# A minibinder on the Chlorovirus RNA triphosphatase A449R

The surface this minibinder covers is formed mainly by two stretches of the target that lie far apart in sequence. Each contributes helix and loop, and together they present a mixture of aromatic, aliphatic and charged side chains. The target is the 5' RNA triphosphatase A449R from Chlorovirus, and the binder is a helical protein of 83 residues.

Target sequence: MATPKSFRDNLAEILKTHDFRTVELEFRLGFQAPGEFITNINKHVWTTAKEKLGTPAQELVMVDKYIRSTPGESSRYVVFPDGQGYWEHKKKVAKETTTGGKYGVRSAFSLERRENGKPPVSFRMQRTKYRTTFVKGPWKIDFTRVESIPATDRDCESTYEIEVELYDMFYLFEKELDIIIQEGNKLVQSIVM

Starting binder: MLGLSEEEQIAEIEKFLEELKAERKRNPDLTAREAARRLQDFLKERFGLIGTSLNQDVYRSFSESVQDVIYAAMRWVWLLKLE

In silico complex, binder last:
Amino acid sequence: MATPKSFRDNLAEILKTHDFRTVELEFRLGFQAPGEFITNINKHVWTTAKEKLGTPAQELVMVDKYIRSTPGESSRYVVFPDGQGYWEHKKKVAKETTTGGKYGVRSAFSLERRENGKPPVSFRMQRTKYRTTFVKGPWKIDFTRVESIPATDRDCESTYEIEVELYDMFYLFEKELDIIIQEGNKLVQSIVM
Amino acid sequence: MLGLSEEEQIAEIEKFLEELKAERKRNPDLTAREAARRLQDFLKERFGLIGTSLNQDVYRSFSESVQDVIYAAMRWVWLLKLE
């Protein structure tokens, strides 16, 4: 019986068949709980790690308004403080989780596209994101504080997320894909060490 | 590429890529690695793209049409690398 395709092999296949500018490769810090990977990081750990990274490249506030979704697919309207916005459609293609030590990593890639349009009339969930972004070579590191409506945890007003994303698409030209995946994993783990 | 119109920029990239493809047909020993190096040198010399440290600001500064043509050239070479 054939072995299921690895995360690397699935990513390679999508890069062959799709515009690799639409592919989002991300690495999220968290930990595995029964039945789910939790991406909410302790506020103190998150804050301390962010302060160690120095001067950010960008700070943004965004509001995501999510409409109906199916598993693995989402559509959201993203709004900025100046009132401008756009639709963002995301289809998650594959993921894998590494565990061990205090924190794990969820590696994932998605197909993502933007579309101009009007804000939704109604939505199921709103996420207000306060994002600080750092750039290291071809990688961006996002520290995001999130306020959700409805709240995801009635004892917490905010959740705290750490994410590394391949930012510079030309890096695919410079390195073998398995090395890129290793680098993303190592980078996000190093942030809290 | 000071002073080039959008159309002239596209034409320069398309001309380079057509010549590279033609050379690959004439010379099967032209490796994908060598084709990639030539494309990187061309983009650096003519368009200011830094070959090993990709600067999204530089790429994003081109029109969408020029971005698409640069992408198409890079994709052609990248697919050769995978074979």

All structures and changes in binding described here come from computation, not experiment. Each variant carries one or more swaps in the binder and is compared with the parent, the best design up to that point.

## 1. R75N

R75N appears detrimental to predicted binding. In the parent, Arg75 reaches from the binder's fourth helix to hydrogen-bond with the backbone of the target's Leu15, Lys16 and His18. Asparagine can also donate hydrogen bonds but is probably too short to span this gap. The variant has no reliably modelled pose and is set aside.

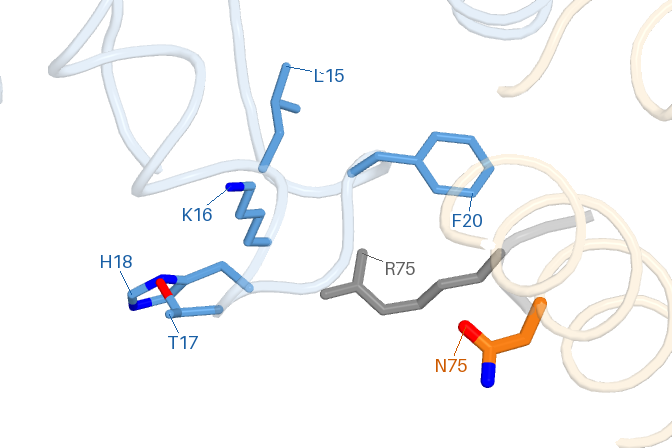
R75N, with the old side chain in gray, the new one in orange, and target residues including Leu15, Lys16 and His18 in blue. Here and below, any dashes link polar atoms that lie close in one sampled model; the text goes by what most predictions agree on, which may be fewer bonds.

## 2. R75T

R75T is predicted to leave the binder holding the target less tightly. Threonine is short and branched, so it is unlikely to reach the target backbone that arginine engages, and it is also less at home in a helix. No dependable pose emerges to confirm either explanation. The parent stays.

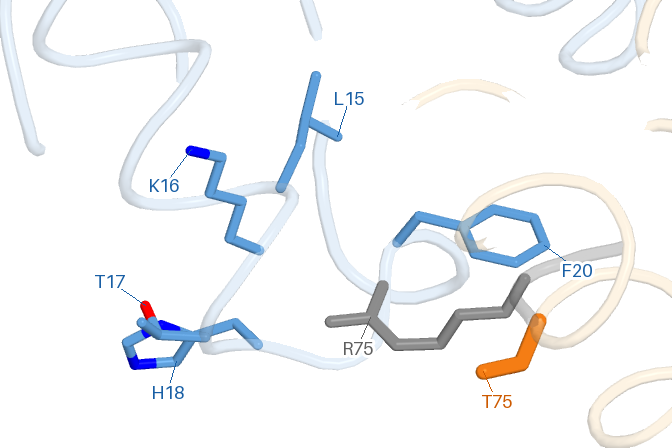
R75T beside the target's Leu15, Lys16 and His18.

## 3. D68M+I70A+L82G

Swap in D68M+I70A+L82G and the design ends up a weaker predicted binder. All three sites lie on the fourth helix. The parent's Asp68 forms a salt bridge with the target's Arg21, its Leu82 rests against the target's Lys16, and its Ile70 makes no lasting contact. Lost charge pairing, lost packing or a less stable helix could each contribute, but the variant's placement is uncertain. It is dropped.

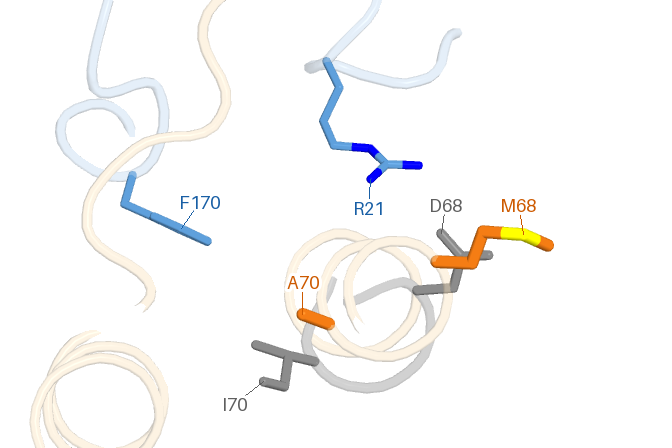
D68M and I70A with the target's Arg21 and Phe170.

## 4. G51K+R75F+L82I

G51K+R75F+L82I leaves the modelled hold on the target looser than the parent's, and is not kept. The binder's Gly51 is a loop residue without a steady partner, while its Leu82 touches the target's Lys16. Phenylalanine at binder position 75 cannot donate arginine's hydrogen bonds. That is a plausible cost, although the combined swaps and the lack of a trustworthy pose leave the cause open.

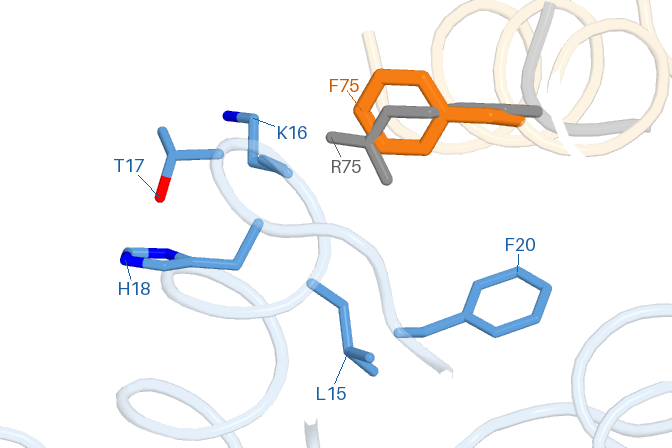
R75F alongside the target's Leu15 to His18 and Phe20.

## 5. T52V+M74Y+R75E

In the prediction, T52V+M74Y+R75E appears harmful to binding. The parent's loop residue Thr52 only grazes the target's Glu174, whereas its Met74 lies against the target's Phe170 and Phe173. A rigid tyrosine may crowd those rings, and glutamate at binder position 75 has no hydrogen to offer backbone carbonyls. The variant finds no convincing docked arrangement, and the starting design remains the parent.

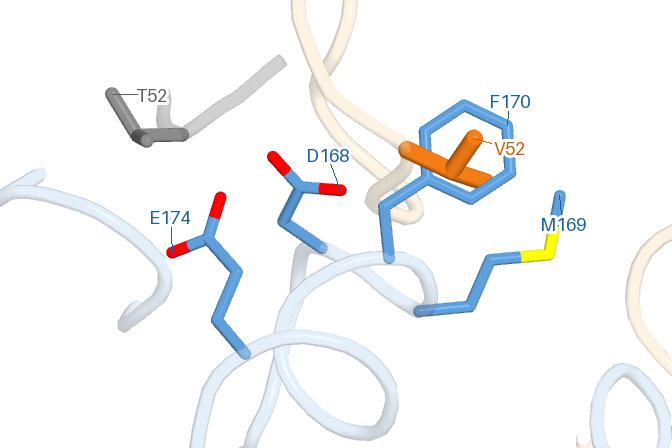
T52V, with the variant laid onto the parent's pose, near the target's Asp168, Phe170 and Glu174.

## 6. N55S+Y71Q+L82M

N55S+Y71Q+L82M is expected to leave the binder gripping the target far more tightly. In the binder's loop, Asn55 merely brushes the target's Asp168, but Ser55 settles against the target's Tyr167. On the fourth helix, Gln71 keeps tyrosine's packing with the target's Asp19 and Phe20 and its bond to the Phe20 backbone, while giving up the Asp19 hydrogen bond and Arg21 contact. The binder's Met82, like leucine, meets the target's Lys16.

Elsewhere, the binder's Arg33 gains a salt bridge to the target's Glu174, its Leu39 reaches the target's Phe170, and its Gln56 pairs backbones with the target's Tyr167. The binder's Tyr59 loses its hydrogen bond to the target's Arg21, and its Arg75 lets go of the target's Leu15 and Lys16 backbone. This suggests a reseating of the whole binder, for which no single swap can be credited. The variant becomes the parent.

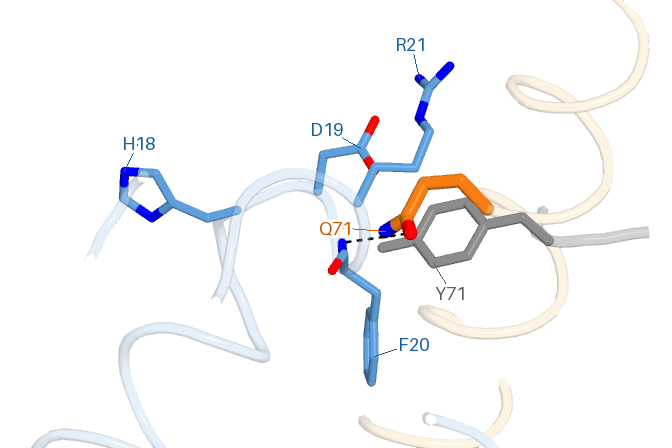
Y71Q with the target's Asp19, Phe20 and Arg21.

## 7. R75Q

Swap in R75Q and the design is predicted to bind much like its parent. The binder's Arg75 now only skims the target from Lys16 to Phe20, which may be why replacing it costs so little here. Glutamine hydrogen-bonds to the backbone of the target's Lys16 but brings no clear advantage, so arginine stays.

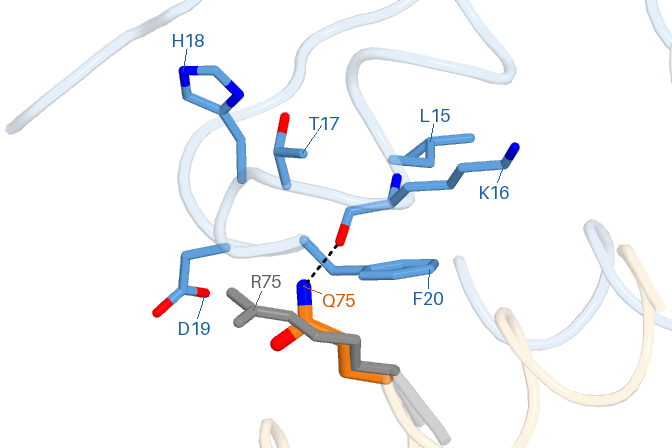
R75Q next to the target segment from Leu15 to Phe20.

## 8. L54F+M74R+R75F

L54F+M74R+R75F leaves the computed hold far looser, and the variant is discarded. The parent's Met74 nestles among the target's Phe20, Met169, Phe170 and Phe173, and its Leu54 also leans on that Phe170, while its Arg75 makes only glancing contact. Burying arginine's charge in this nonpolar patch is a likely penalty. Without a credible pose, however, the new phenylalanines cannot be excluded as causes.

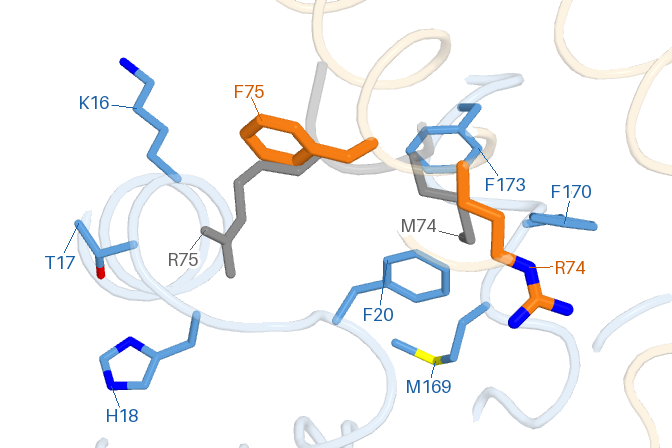
M74R and R75F with target residues including Lys16, Phe20, Phe170 and Phe173.

## 9. W78F

W78F appears unfavorable for modelled binding. On the binder's fourth helix, Trp78 fits among the target's Ala12, Leu15, Lys16, Phe20, Leu172, Phe173 and Leu177, and hydrogen-bonds to the Ala12 backbone. Phenylalanine, smaller and lacking the indole NH, loses that bond and the packing with the target's Ala12, Leu172 and Leu177. The binder's Lys81 also loses its bond to the target's Leu172 backbone. The site seems to suit a large ring bearing a donor, and tryptophan is retained.

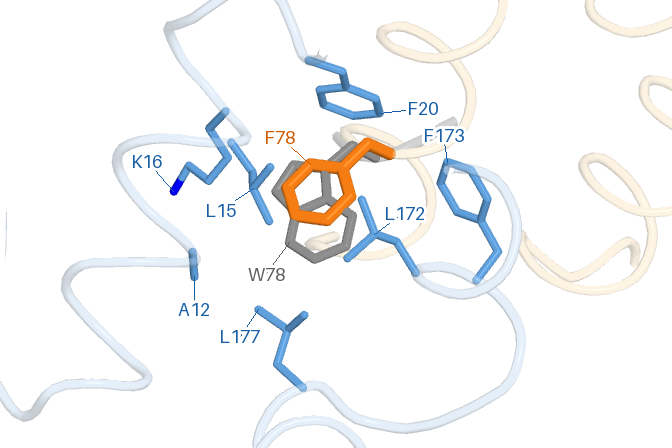
W78F amid target residues including Ala12, Leu15, Phe20 and Phe173.

## 10. Q40I

By prediction, Q40I leaves the binder attached far less tightly. Glutamine and isoleucine at this second-helix site both contact the target's Phe170. However, the binder's neighboring Leu39 comes off that ring, and its Arg33 loses the salt bridge to the target's Glu174. The branched side chain may shift the helix. Renewed bonds from the binder's Arg75 to the target's Lys16 and His18 backbone do not compensate, and the parent stands.

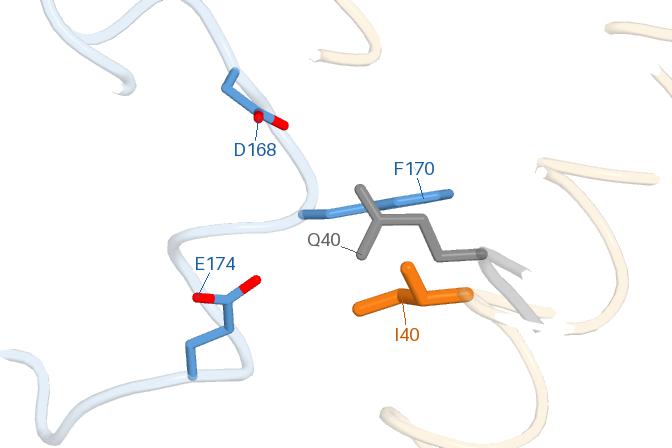
Q40I with the target's Asp168, Phe170 and Glu174.

## 11. L54Q

Swap in L54Q and the result is a weaker computed binder. Leu54, in the binder's loop, lies against the target's Phe170, whereas the polar glutamine finds no stable partner. The binder's Ser55 leaves the target's Tyr167, and its Gln56 trades backbone pairing with that tyrosine for packing. The bridge from the binder's Arg33 to the target's Glu174 also goes. A nonpolar side chain probably helps anchor the loop, and the swap is rejected.

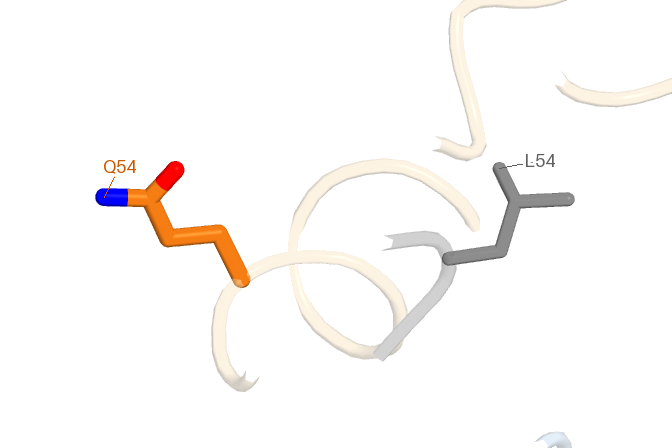
L54Q, with the old binder laid onto the new pose and no target residue close enough to draw.

## 12. A36Y+R60T+K81Y

A36Y+R60T+K81Y leaves the predicted grip much looser than the parent's. The binder's small Ala36 sits against the target's Phe173, where tyrosine may not fit. Its Lys81 donates hydrogen bonds to the backbone of the target's Leu172 and Lys175. Its Arg60 bonds to the backbone of the target's Arg21, though close to the like charge of the target's Arg114. Any relief of that repulsion seems outweighed, but no pose is secure enough to show how. None of the swaps is kept.

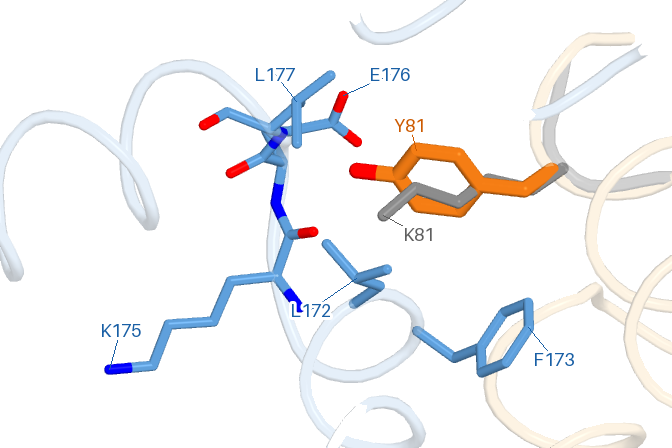
K81Y, with the variant laid onto the parent's pose, beside target residues including Leu172 and Lys175.

## 13. D57K

D57K appears to impair computed binding. Asp57, on the binder's third helix, both hydrogen-bonds to and rests against the target's Tyr167, while lysine makes no persistent contact. The binder's Ser55 loses that tyrosine too, and its Gln56 engages it differently. The binder's Arg75 gains a salt bridge to the target's Asp19 as its Arg33 loses one to the target's Glu174. Disturbance around the tyrosine is a reasonable explanation, and aspartate stays.

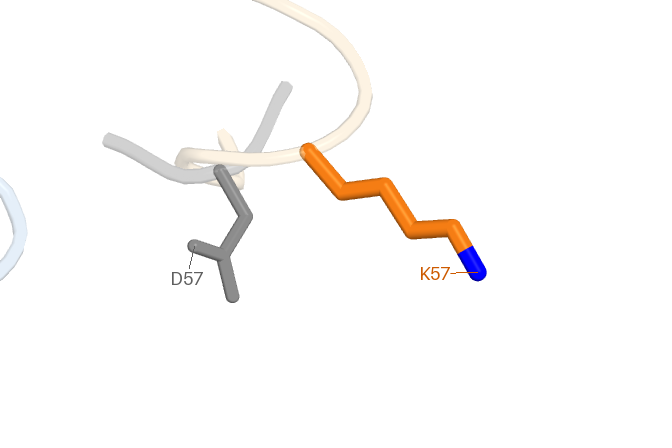
D57K, with the old binder laid onto the new pose and no target residue within drawing range.

## 14. A36F+Q56L+M74I

A36F+Q56L+M74I is modelled as binding the target far less tightly. The binder's Ala36 again gives way to a large ring beside the target's Phe173, and its flexible Met74 becomes a branched residue facing the nonpolar patch. The parent's Gln56 contacts the target's Met169 and pairs backbones with the target's Tyr167, which leucine could in principle also do. A poor steric fit is plausible, but the variant cannot be placed with any assurance. The parent is unchanged.

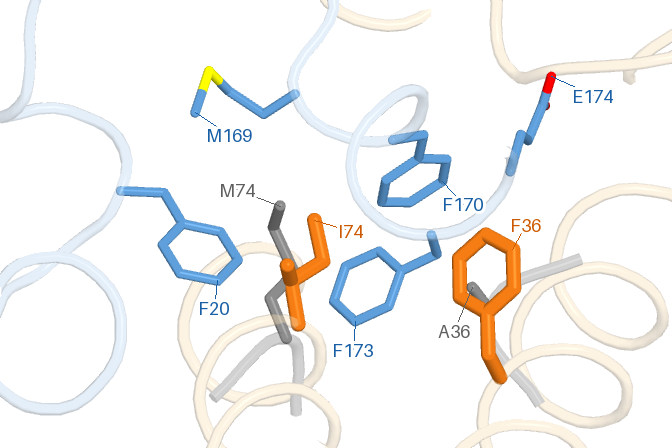
M74I and A36F with the target's Phe20, Met169, Phe170 and Phe173.

## 15. L54I+Y59F

Swap in L54I+Y59F and the design ends up a stronger predicted binder. The binder's Ile54 keeps the contact with the target's Phe170 and adds a backbone-to-backbone hydrogen bond with the target's Met169. On the third helix, Tyr59 lies against the target's Arg21, and its less polar replacement meets the target's Met169.

The binder's Arg33 also gains packing with the target's Glu174, and its Asp68 no longer sits near the like-charged target Asp19, although its Gln56 loses backbone pairing with the target's Tyr167. A closer fit around the methionine may explain the gain. Both swaps pass into the new parent, their separate shares unknown.

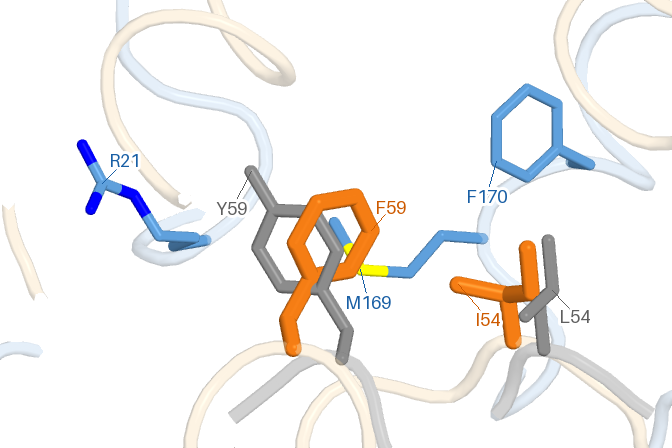
L54I and Y59F with the target's Arg21, Met169 and Phe170.

## 16. E45R

E45R leaves the expected hold on the target tighter. Neither glutamate nor arginine at this site on the binder's second helix touches the target consistently, so the contacts do not explain the result. The charge reversal might act through longer-range electrostatics or the binder's own fold. The variant becomes the parent.

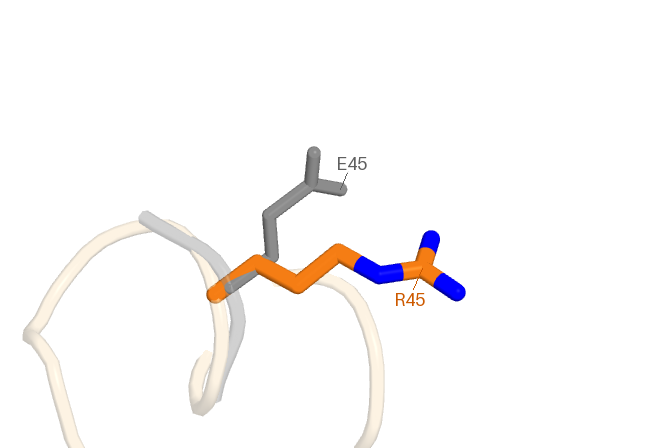
E45R, with no target residue near enough to be shown.

## 17. R75Q+L79N

R75Q+L79N appears detrimental to predicted binding. The binder's Gln75 hydrogen-bonds to the backbone of the target's Leu15 and Lys16, where arginine makes little contact. One helical turn along, the binder's Leu79 presses against the target's Lys16, which asparagine scarcely reaches. Since R75Q alone is about neutral in an earlier parent, losing leucine is the likelier cause, though that swap is not tested alone. The parent is retained.

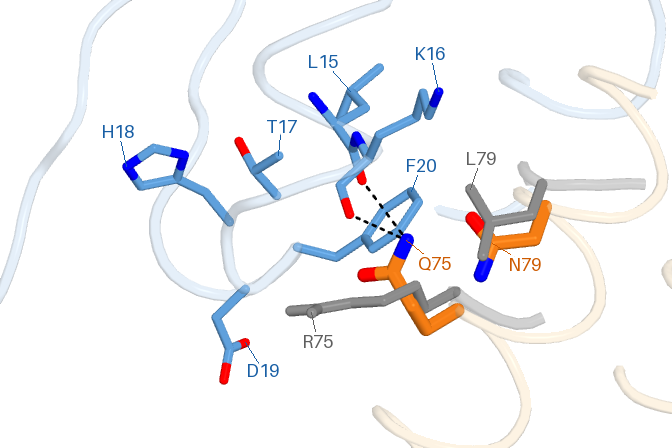
R75Q and L79N along the target segment from Leu15 to Phe20.

## What this target asks of a binder

The best design is variant 16, which carries E45R+L54I+N55S+Y59F+Y71Q+L82M. It is predicted to bind far better than the starting design, and its interface is modelled with confidence.

Final binder: MLGLSEEEQIAEIEKFLEELKAERKRNPDLTAREAARRLQDFLKRRFGLIGTSISQDVFRSFSESVQDVIQAAMRWVWLLKME

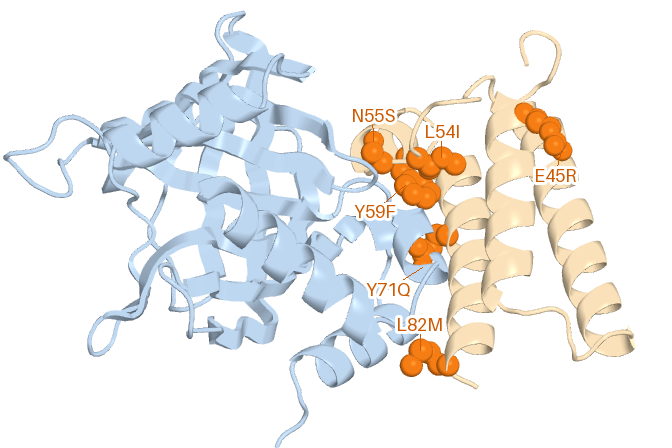
The whole final complex, with the target in pale blue, the binder in pale orange and side chains that differ from the start as orange spheres.

The predictions favor a well-fitted nonpolar cover over the target's Phe20, Met169, Phe170 and Phe173. On the binder, this means tryptophan at 78, flexible methionine at 74, small alanine at 36 and an aliphatic residue at 54, supported by Leu39, Leu43, Phe59 and Val77. The binder's Leu79 and Met82 extend the cover to the target's Lys16.

Around this core, the favored design has polar side chains that reach the target's backbone: the binder's Gln71 to the target's Phe20, its Gln56 to the target's Arg21 and Val23, and its Lys81 to the target's Leu172 and Lys175. The binder's Asp68 and Arg37 form salt bridges with the target's Arg21 and Glu174, respectively. The predictions also prefer the binder's Gln40, Arg45 and Asp57 to the alternatives tried, and support Ser55 as part of a combination. The binder's Arg75 seems to matter in the starting pose and less after the interface shifts.

They disfavor a smaller ring at binder position 78, a polar residue at 54, isoleucine at 40 and lysine at 57. Less directly, because the evidence comes from combined swaps, they argue against bulk at 36, charged or rigid replacements at 74, and a short polar side chain at 79.